# Mutations in a minibinder against a UspA domain-containing protein

The target is a UspA domain-containing protein from Verrucomicrobiota.

Target sequence: MNTHRPDIRSVLGRVKASYPRIQHLLVPLDFSGKSRQALRYAVPLAQKFSAKVHLVHVLRPGRKADRMDLPRRQEEAWRRLVAMAARLLPPRLPTGNLVLTGEPARQILAAAAKLDADLIVLTTKGHGGLKRMLLGSTAEYVMRHAPCPVVSIRRR

Starting binder: MTDKEILEQLKKFEKKIIELIKSGYVKFEYKIKDGKEIYQFSFYATDDPEKEEENINLILSVLEVLIRIAN

Backbone model:
Amino acid sequence: MNTHRPDIRSVLGRVKASYPRIQHLLVPLDFSGKSRQALRYAVPLAQKFSAKVHLVHVLRPGRKADRMDLPRRQEEAWRRLVAMAARLLPPRLPTGNLVLTGEPARQILAAAAKLDADLIVLTTKGHGGLKRMLLGSTAEYVMRHAPCPVVSIRRR
Amino acid sequence: MTDKEILEQLKKFEKKIIELIKSGYVKFEYKIKDGKEIYQFSFYATDDPEKEEENINLILSVLEVLIRIAN
């Protein structure tokens, strides 16, 4: 019977062919909660591999008249992203900032493919007081469909 | 690096990866998509300030080994 989990030595040989270097880290952010915690992981990883960090924020288009305000919302998100990068990222670390509009999980995955991301670093939602952490639908979808490794930082 | 040193690092990597998978810190998935083989490693860490440096070092050590065996 062919298992869907090959032995570790076979995996090492195939991983060797798949991950020759790490050059692009993608960090989705939502400005709320603990999403900035992803940067505390991404920065040391990027420094070790001399990689570029891409910060991504996805705006939903909104409803009704909110769509007429979309360009202002995009500019506002951009300014917040740039300010966060300036405050939290080392000055010499190569960085990119992206504000996308659409369904968050699909936009994150599209950005990962377009940028040839080698690693995605994201945070997941905690579900207040509950023992069991719940993944947000965005994080769950991204982790299931990502074309590269994912570092998931879960709220305690 | 000598052949003996390389073999020793591969043995350490194999043992470490197995321990991380058993502990739930790493999830490995093998997929075939559009005729291409995809190997996806997912690293899970809790938002615990006391373990942050340890978690970062674990992620780094796995990634470095994967890159070194690729060269």
């Amino acid at each position: 019977m062919n298992t869907h989990r090959p032995d570790i030595r076979s995996v090492l040989g195939r991983v060797k062919a798949s991950y020759p270097r790490i050059q692009h880290l993608l960090v989705p952010l939502d400005f709320s909660g603990k999403s900035r915690q992803a940067l505390r992981y991404a920065v040391p990883l990027a420094q070790k591999f001399s990689a570029k960090v891409h910060l991504v924020h996805v705006l939903r288009p909104g409803r009704k008249a909110d769509r007429m305000d979309l360009p202002r919302r995009q500019e506002e998100a951009w300014r917040r992203l740039v300010a966060m990068a300036a405050r939290l990222l080392p000055p010499r670390l190569p960085t990119g900032n992206l504000v996308l509009t659409g369904e968050p999980a699909r936009q994150i995955l599209a950005a990962a493919a377009k940028l040839d991301a080698d690693l995605i670093v994201l945070t997941t939602k905690g579900h207040g007081g509950l023992k069991r952490m719940l993944l947000g639908s965005t994080a769950e979808y991204v982790m299931r469909h990502a074309p590269c490794p994912v570092v998931s930082i879960r709220r305690r | 690096m000598t052949d003996k040193e390389i073999l020793e690092q591969l043995k350490k990597f194999e043992k470490k990866i197995i321990e991380l998978i058993k502990s739930g810190y790493v999830k490995f998935e093998y997929k075939i998509k559009d005729g291409k083989e995809i190997y996806q490693f997912s690293f899970y860490a809790t938002d615990d300030p006391e373990k942050e440096e340890e978690n970062i070092n674990l992620i780094l050590s796995v990634l470095e080994v994967l890159i070194r065996i690729a060269n």

All structures and binding outcomes here are computed predictions, not measurements.

## Lys31Glu/Phe43Tyr/Glu64Arg

The starting binder is the first incumbent, the design to beat. Its Lys31 hydrogen-bonds to the target's Arg144 backbone, Phe43 pairs with the target strand at Val150 and Ser152, and Glu64 forms a salt bridge with target Lys48. Predicted affinity falls with these mutations. No reliable pose emerges. Arg64 could repel Lys48, but its effect is not isolated.

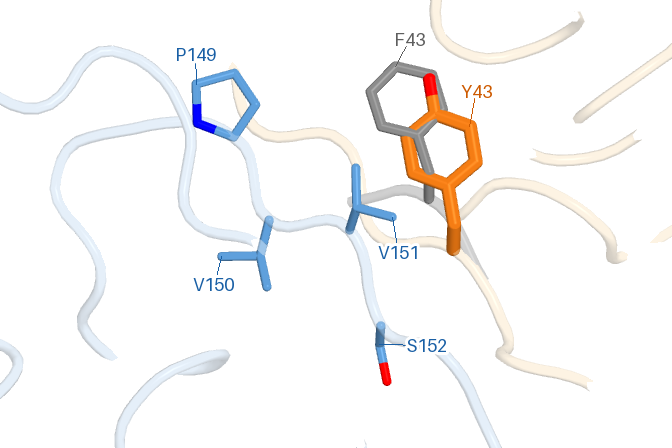
Phe43Tyr overlaid on the incumbent's pose near target Pro149 to Ser152, with the old side chain gray, the new orange and target residues blue. Only one of the repeated predictions is pictured each time, with dashes for its possible hydrogen bonds; some don't hold up in repeat predictions, and the text doesn't count them.

## Glu14Ser/Phe41Asp/Asn71Asp

Binder Glu14 contacts target Ile8, Phe41 makes a backbone bond with Val150, and Asn71 grazes Lys16 and Pro20. Predicted affinity is much lower, and the binder's placement is uncertain. Burying a charge at position 41 may be costly, though any of these mutations could contribute.

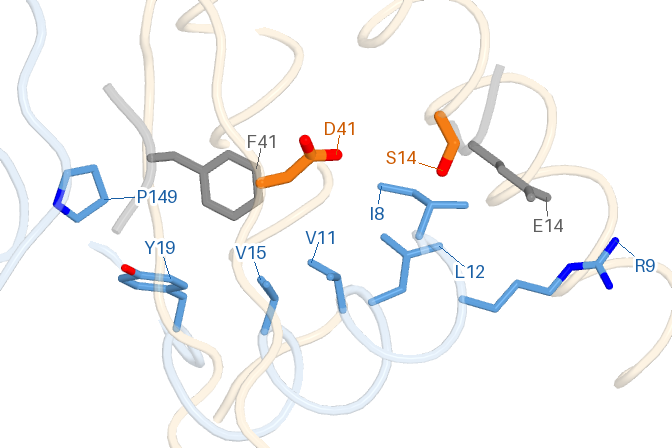
Phe41Asp and Glu14Ser on the incumbent's pose, with target Ile8, Leu12, Val15 and Tyr19.

## Glu14Asp/Asp47Ser/Glu52Asn

Besides the Glu14 contact with target Ile8, binder Asp47 bonds to Gln37 and the Arg154 backbone, and Glu52 pairs with Arg40. The predicted effect is negative. Without a dependable pose, lost attraction to nearby target arginines is only a possible explanation.

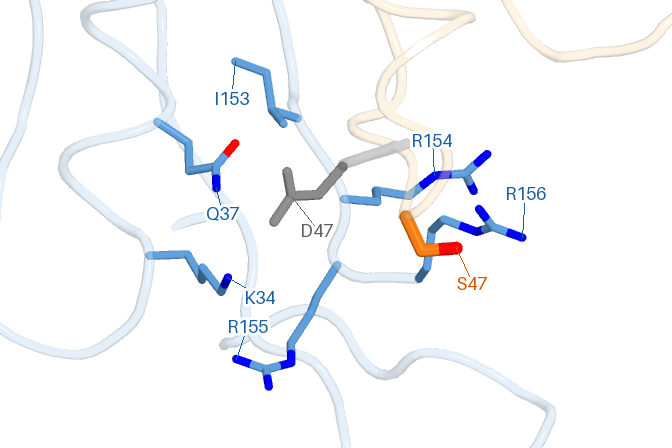
Asp47Ser on the incumbent's pose, near target Gln37 and Arg154 to Arg156.

## Ile18Val

Ile18, in the binder's first helix, has no persistent target contact. Predicted affinity barely moves. Valine makes none either, which probably explains the tolerance, and the incumbent stays.

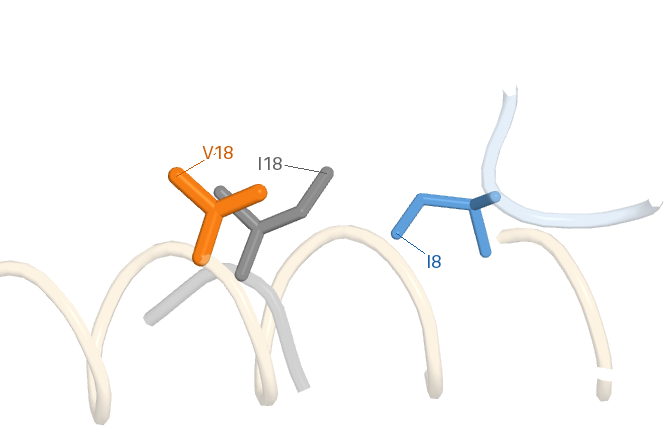
Ile18Val beside target Ile8.

## Tyr44Trp

Tyr44, on the binder's second strand, rests against target Met143 and Ser152. The predicted effect is neutral. Tryptophan also reaches Met133 and Arg154, but binder Asp47 loses its hydrogen bond to Gln37, perhaps offsetting the added packing. Tyrosine is retained.

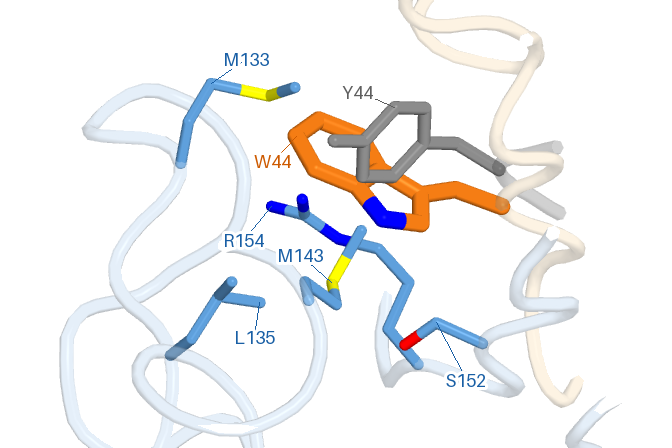
Tyr44Trp among target Met133, Met143, Ser152 and Arg154.

## Phe13Ile

Phe13, in the binder's first helix, contacts target Leu12. Predicted affinity is about the same, so the incumbent stands. Isoleucine loses this contact, suggesting that it contributes little.

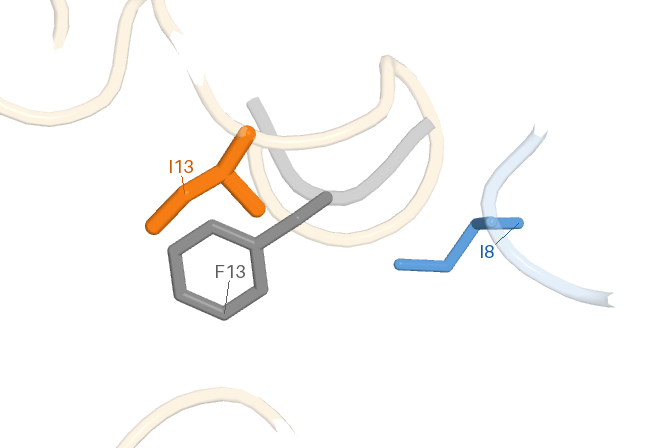
Phe13Ile near target Ile8, with the incumbent overlaid on the new pose.

## Phe28Val/Gln40Glu/Glu52Gln

Binder Phe28 lies against target Val11, Gln40 bonds to the Met143 backbone, and Glu52 pairs with Arg40. Together the mutations lower predicted affinity. The pose is unresolved; lost hydrophobic bulk, side-chain hydrogen-bond donation or charge could each be responsible.

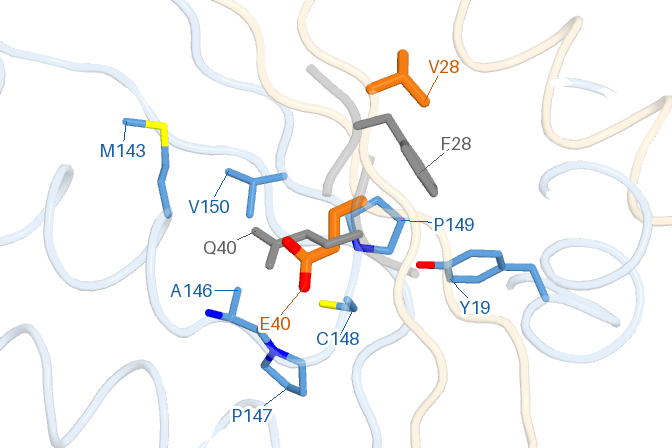
Gln40Glu and Phe28Val on the incumbent's pose, with target Tyr19, Met143 and Val150.

## Phe13Trp/Ile17Trp/Lys31Trp

Binder Phe13 contacts target Leu12, Ile17 brushes Ile8, and Lys31 bonds to the Arg144 backbone. Predicted affinity holds level, and the mutations are dropped. Trp13 only skims Leu12, Trp17 packs against Ile8, and Trp31 trades the hydrogen bond for contact with Met1 and Arg144. Gains and losses may cancel.

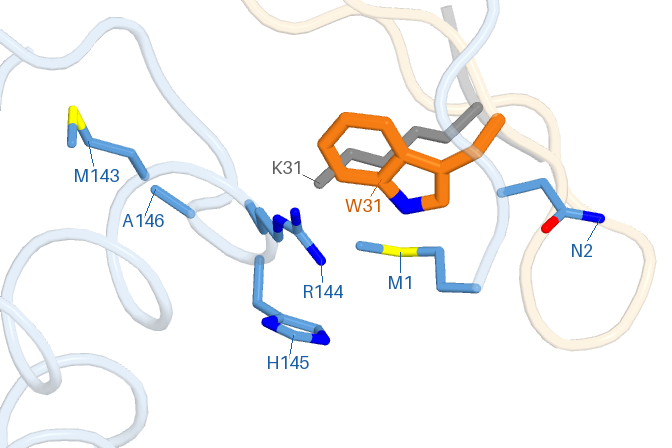
Lys31Trp near target Met1 and Met143 to Ala146.

## Phe43Ile

Binder Phe43 makes backbone bonds with target Val150 and Ser152 and touches Val151. The predicted effect is negligible, leaving the incumbent in place. In a shifted pose, Ile43 pairs with Ser152 and Arg154 and contacts Tyr41 and Ile153. Isoleucine is hydrophobic and favors strands, so it plausibly fills the same role.

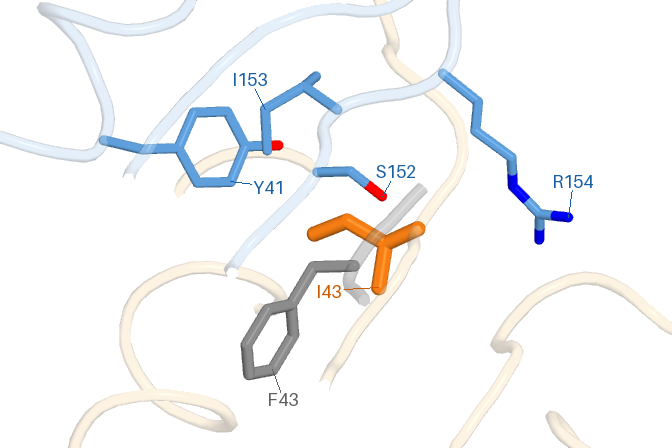
Phe43Ile with target Tyr41 and Ser152 to Arg154, the incumbent overlaid on the new pose.

## Gln40Asn

Gln40, on the binder's second strand, hydrogen-bonds to the target's Met143 backbone. Predicted affinity rises sharply, and this design becomes the incumbent. Asn40 bonds to the backbones of both Met143 and Val150 and packs against both residues. The pose shifts, with binder Lys31 also bonding to Met143. The shorter amide probably fits closer to the target strand, letting the partners settle together.

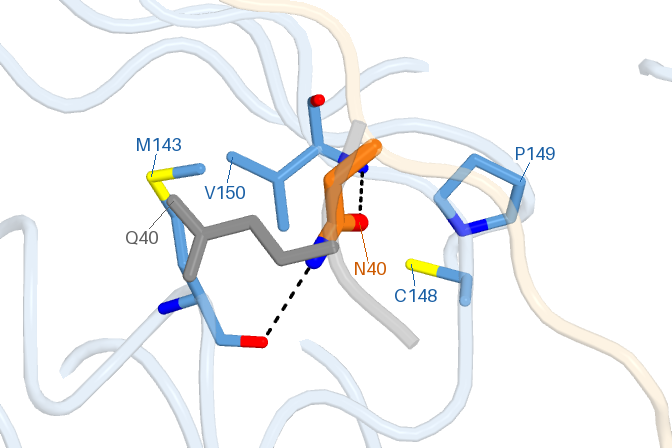
Gln40Asn with target Met143 and Cys148 to Val150, the previous binder overlaid on the new pose.

## Thr46Ser

In the new incumbent, loop residue Thr46 bonds through its backbone to target Gln37. Predicted affinity is far lower. Ser46 has no lasting target contact, and binder Lys31 loses its bond to Arg144. Threonine's methyl group may help hold the loop's shape, but the contacts hardly explain so large a loss.

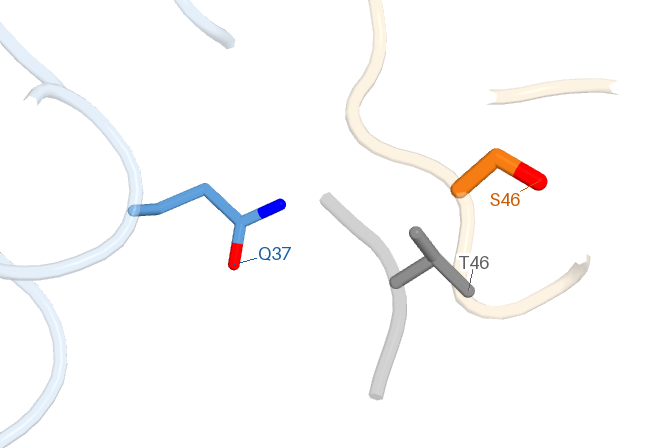
Thr46Ser beside target Gln37.

## Glu64Asp

Glu64, in the binder's second helix, forms a salt bridge with target Lys48 and touches Phe49. The predicted effect is negative. Asp64 keeps the bridge but loses Phe49, so reach may matter alongside charge. Aspartate is also less suited to helices.

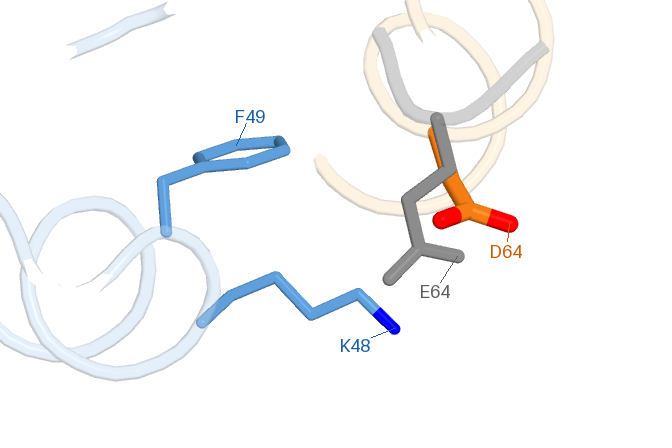
Glu64Asp with target Lys48 and Phe49.

## Glu37His

Glu37, on the binder's second strand, makes a salt bridge with target Arg14 and backbone bonds to Arg14, Ser18 and Tyr19. Predicted affinity falls. His37 sustains none of these contacts, probably because it lacks the negative charge that attracts Arg14.

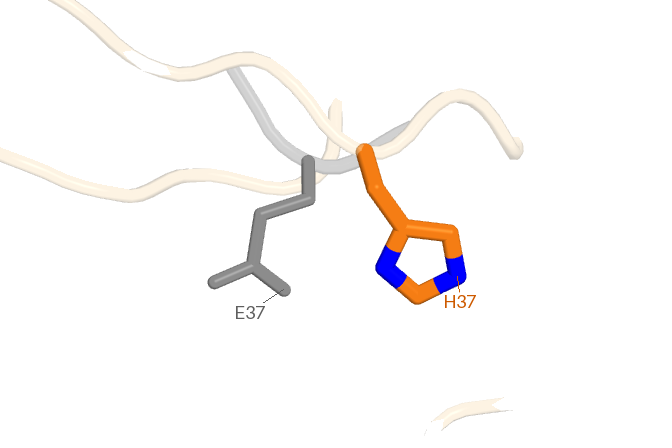
Glu37His with the incumbent overlaid on the new pose and no target residue near enough to draw.

## Glu37Asp

This mutation shortens the same binder glutamate that pairs with target Arg14. Predicted affinity is lower here too. Asp37 retains the salt bridge and the Ser18 bond but loses the backbone bonds to Arg14 and Tyr19. Charge alone seems insufficient without glutamate's length.

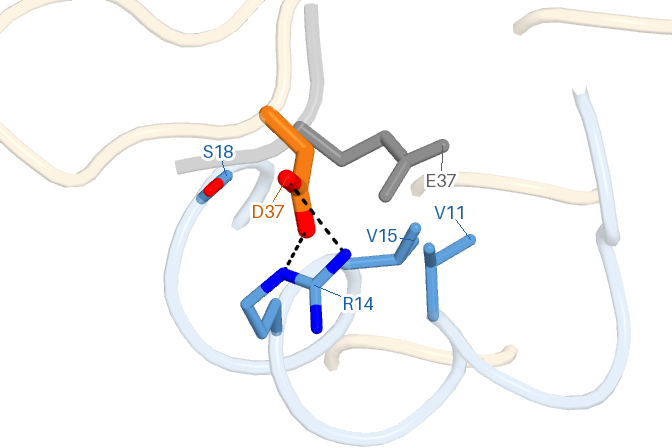
Glu37Asp with target Val11, Arg14, Val15 and Ser18.

## Phe13Tyr/Lys22Glu/Tyr44Glu

In the incumbent, binder Phe13 and Lys22 have no regular target contact, while Tyr44 lies against target Arg154. Predicted affinity is higher, making this the new incumbent. Glu44 forms a salt bridge with Arg154, whereas Tyr13 and Glu22 remain without steady partners. The pose shifts, bringing the binder's first helix against target Lys16 and Ala17. The salt bridge is a plausible cause, but no design isolates it.

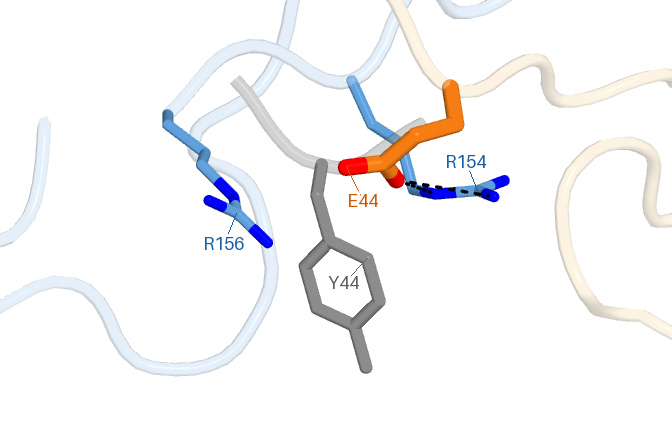
Tyr44Glu with target Arg154 and Arg156, the previous binder overlaid on the new pose.

## Ile32Leu/Asn40Leu/Arg68Ile

Binder Ile32 now has no stable target contact, Asn40 bonds to the backbones of target Met143 and Val150, and Arg68 bonds to Lys16, Ala17 and Tyr19. The predicted effect is strongly negative. The pose moves; Leu40 touches Met143 and Val150 without hydrogen bonds, and neither Leu32 nor Ile68 engages the target. Losing polar side chains at 40 and 68 probably matters, though their shares are unknown.

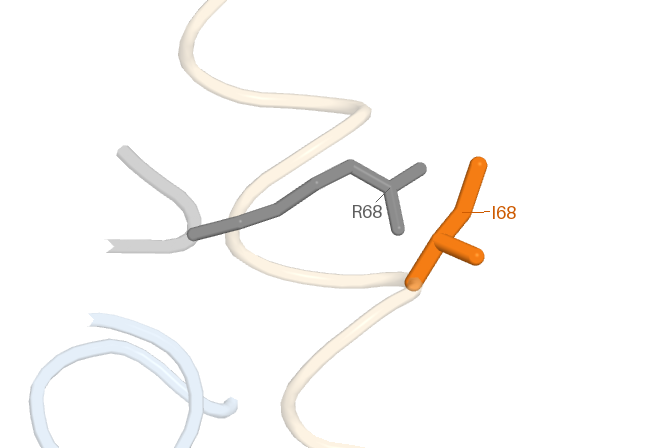
Arg68Ile with the incumbent overlaid on the new pose and no target residue within drawing range.

## Phe41Leu

Binder Phe41 pairs through its backbone with target Val150 and Ser152. Predicted affinity falls steeply. Leu41 preserves those bonds, so its direct contacts do not explain the result. Binder Leu7 loses target Lys16 and Ala17, hinting that the ring helps position the first helix.

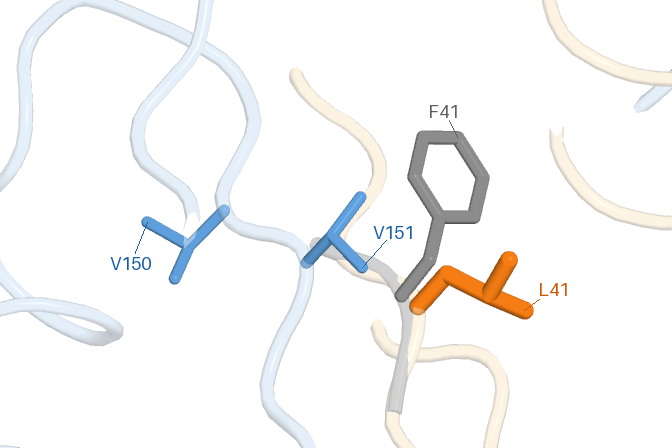
Phe41Leu beside target Val150 and Val151.

## Phe28Ile

Phe28, on the binder's first strand, contacts target Ile8 and Val11. The predicted effect is negative. Ile28 reaches neither consistently, and the binder's first helix loses contacts with target Lys16 and Ala17 as the pose shifts. The smaller side chain probably cannot span this hydrophobic patch.

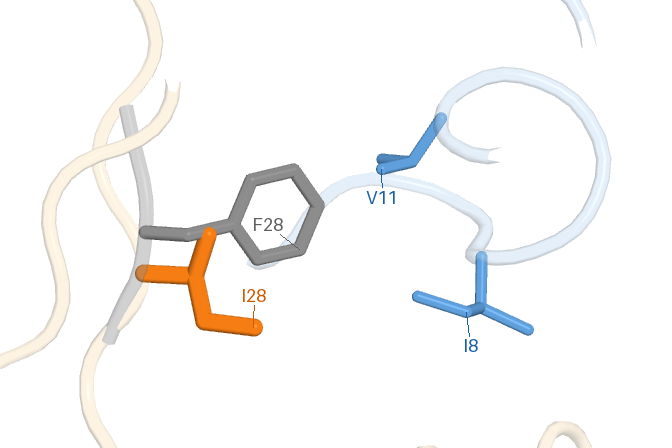
Phe28Ile with target Ile8 and Val11.

## What the predictions favor

The best design carries Phe13Tyr/Lys22Glu/Gln40Asn/Tyr44Glu. Its modelled interface is confident, and its predicted affinity is far higher than the starting binder's.

Final binder: MTDKEILEQLKKYEKKIIELIESGYVKFEYKIKDGKEIYNFSFEATDDPEKEEENINLILSVLEVLIRIAN

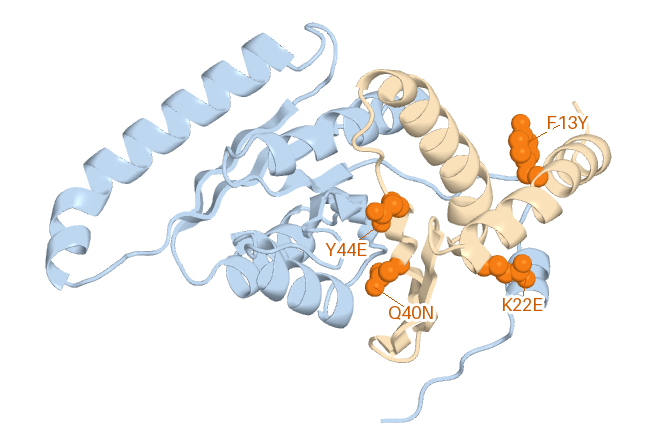
The final complex, with the target pale blue, the binder pale orange and mutated side chains as orange spheres.

The predictions favor a binder strand, through positions 41 to 45, paired with target Val150, Ser152 and Arg154. Asparagine at binder position 40, bonding to the target backbone, gives the clearest gain. Binder Phe41 and Thr46 are best kept, although the reasons are uncertain, while position 43 accepted isoleucine in the starting binder.

Hydrophobic contacts flank this strand pairing. Binder Phe28 covers target Ile8 and Val11, and binder Ile56, Ile59, Leu60 and Leu63 lie along the surface formed by target Tyr41, Pro44 and Leu45.

Around the edges, the predictions favor glutamates facing basic target residues: binder Glu37 with Arg14, Glu64 with Lys48 and, on less direct evidence, Glu44 with Arg154 and Glu52 with Arg40. Binder Arg68 supplies hydrogen bonds to the target loop at Lys16 to Tyr19.

The predictions disfavor shortening Glu37 or Glu64, replacing the rings at 28 or 41 with aliphatic side chains, and making 40 and 68 hydrophobic together. Extra aromatic bulk at the tested positions brings no predicted benefit.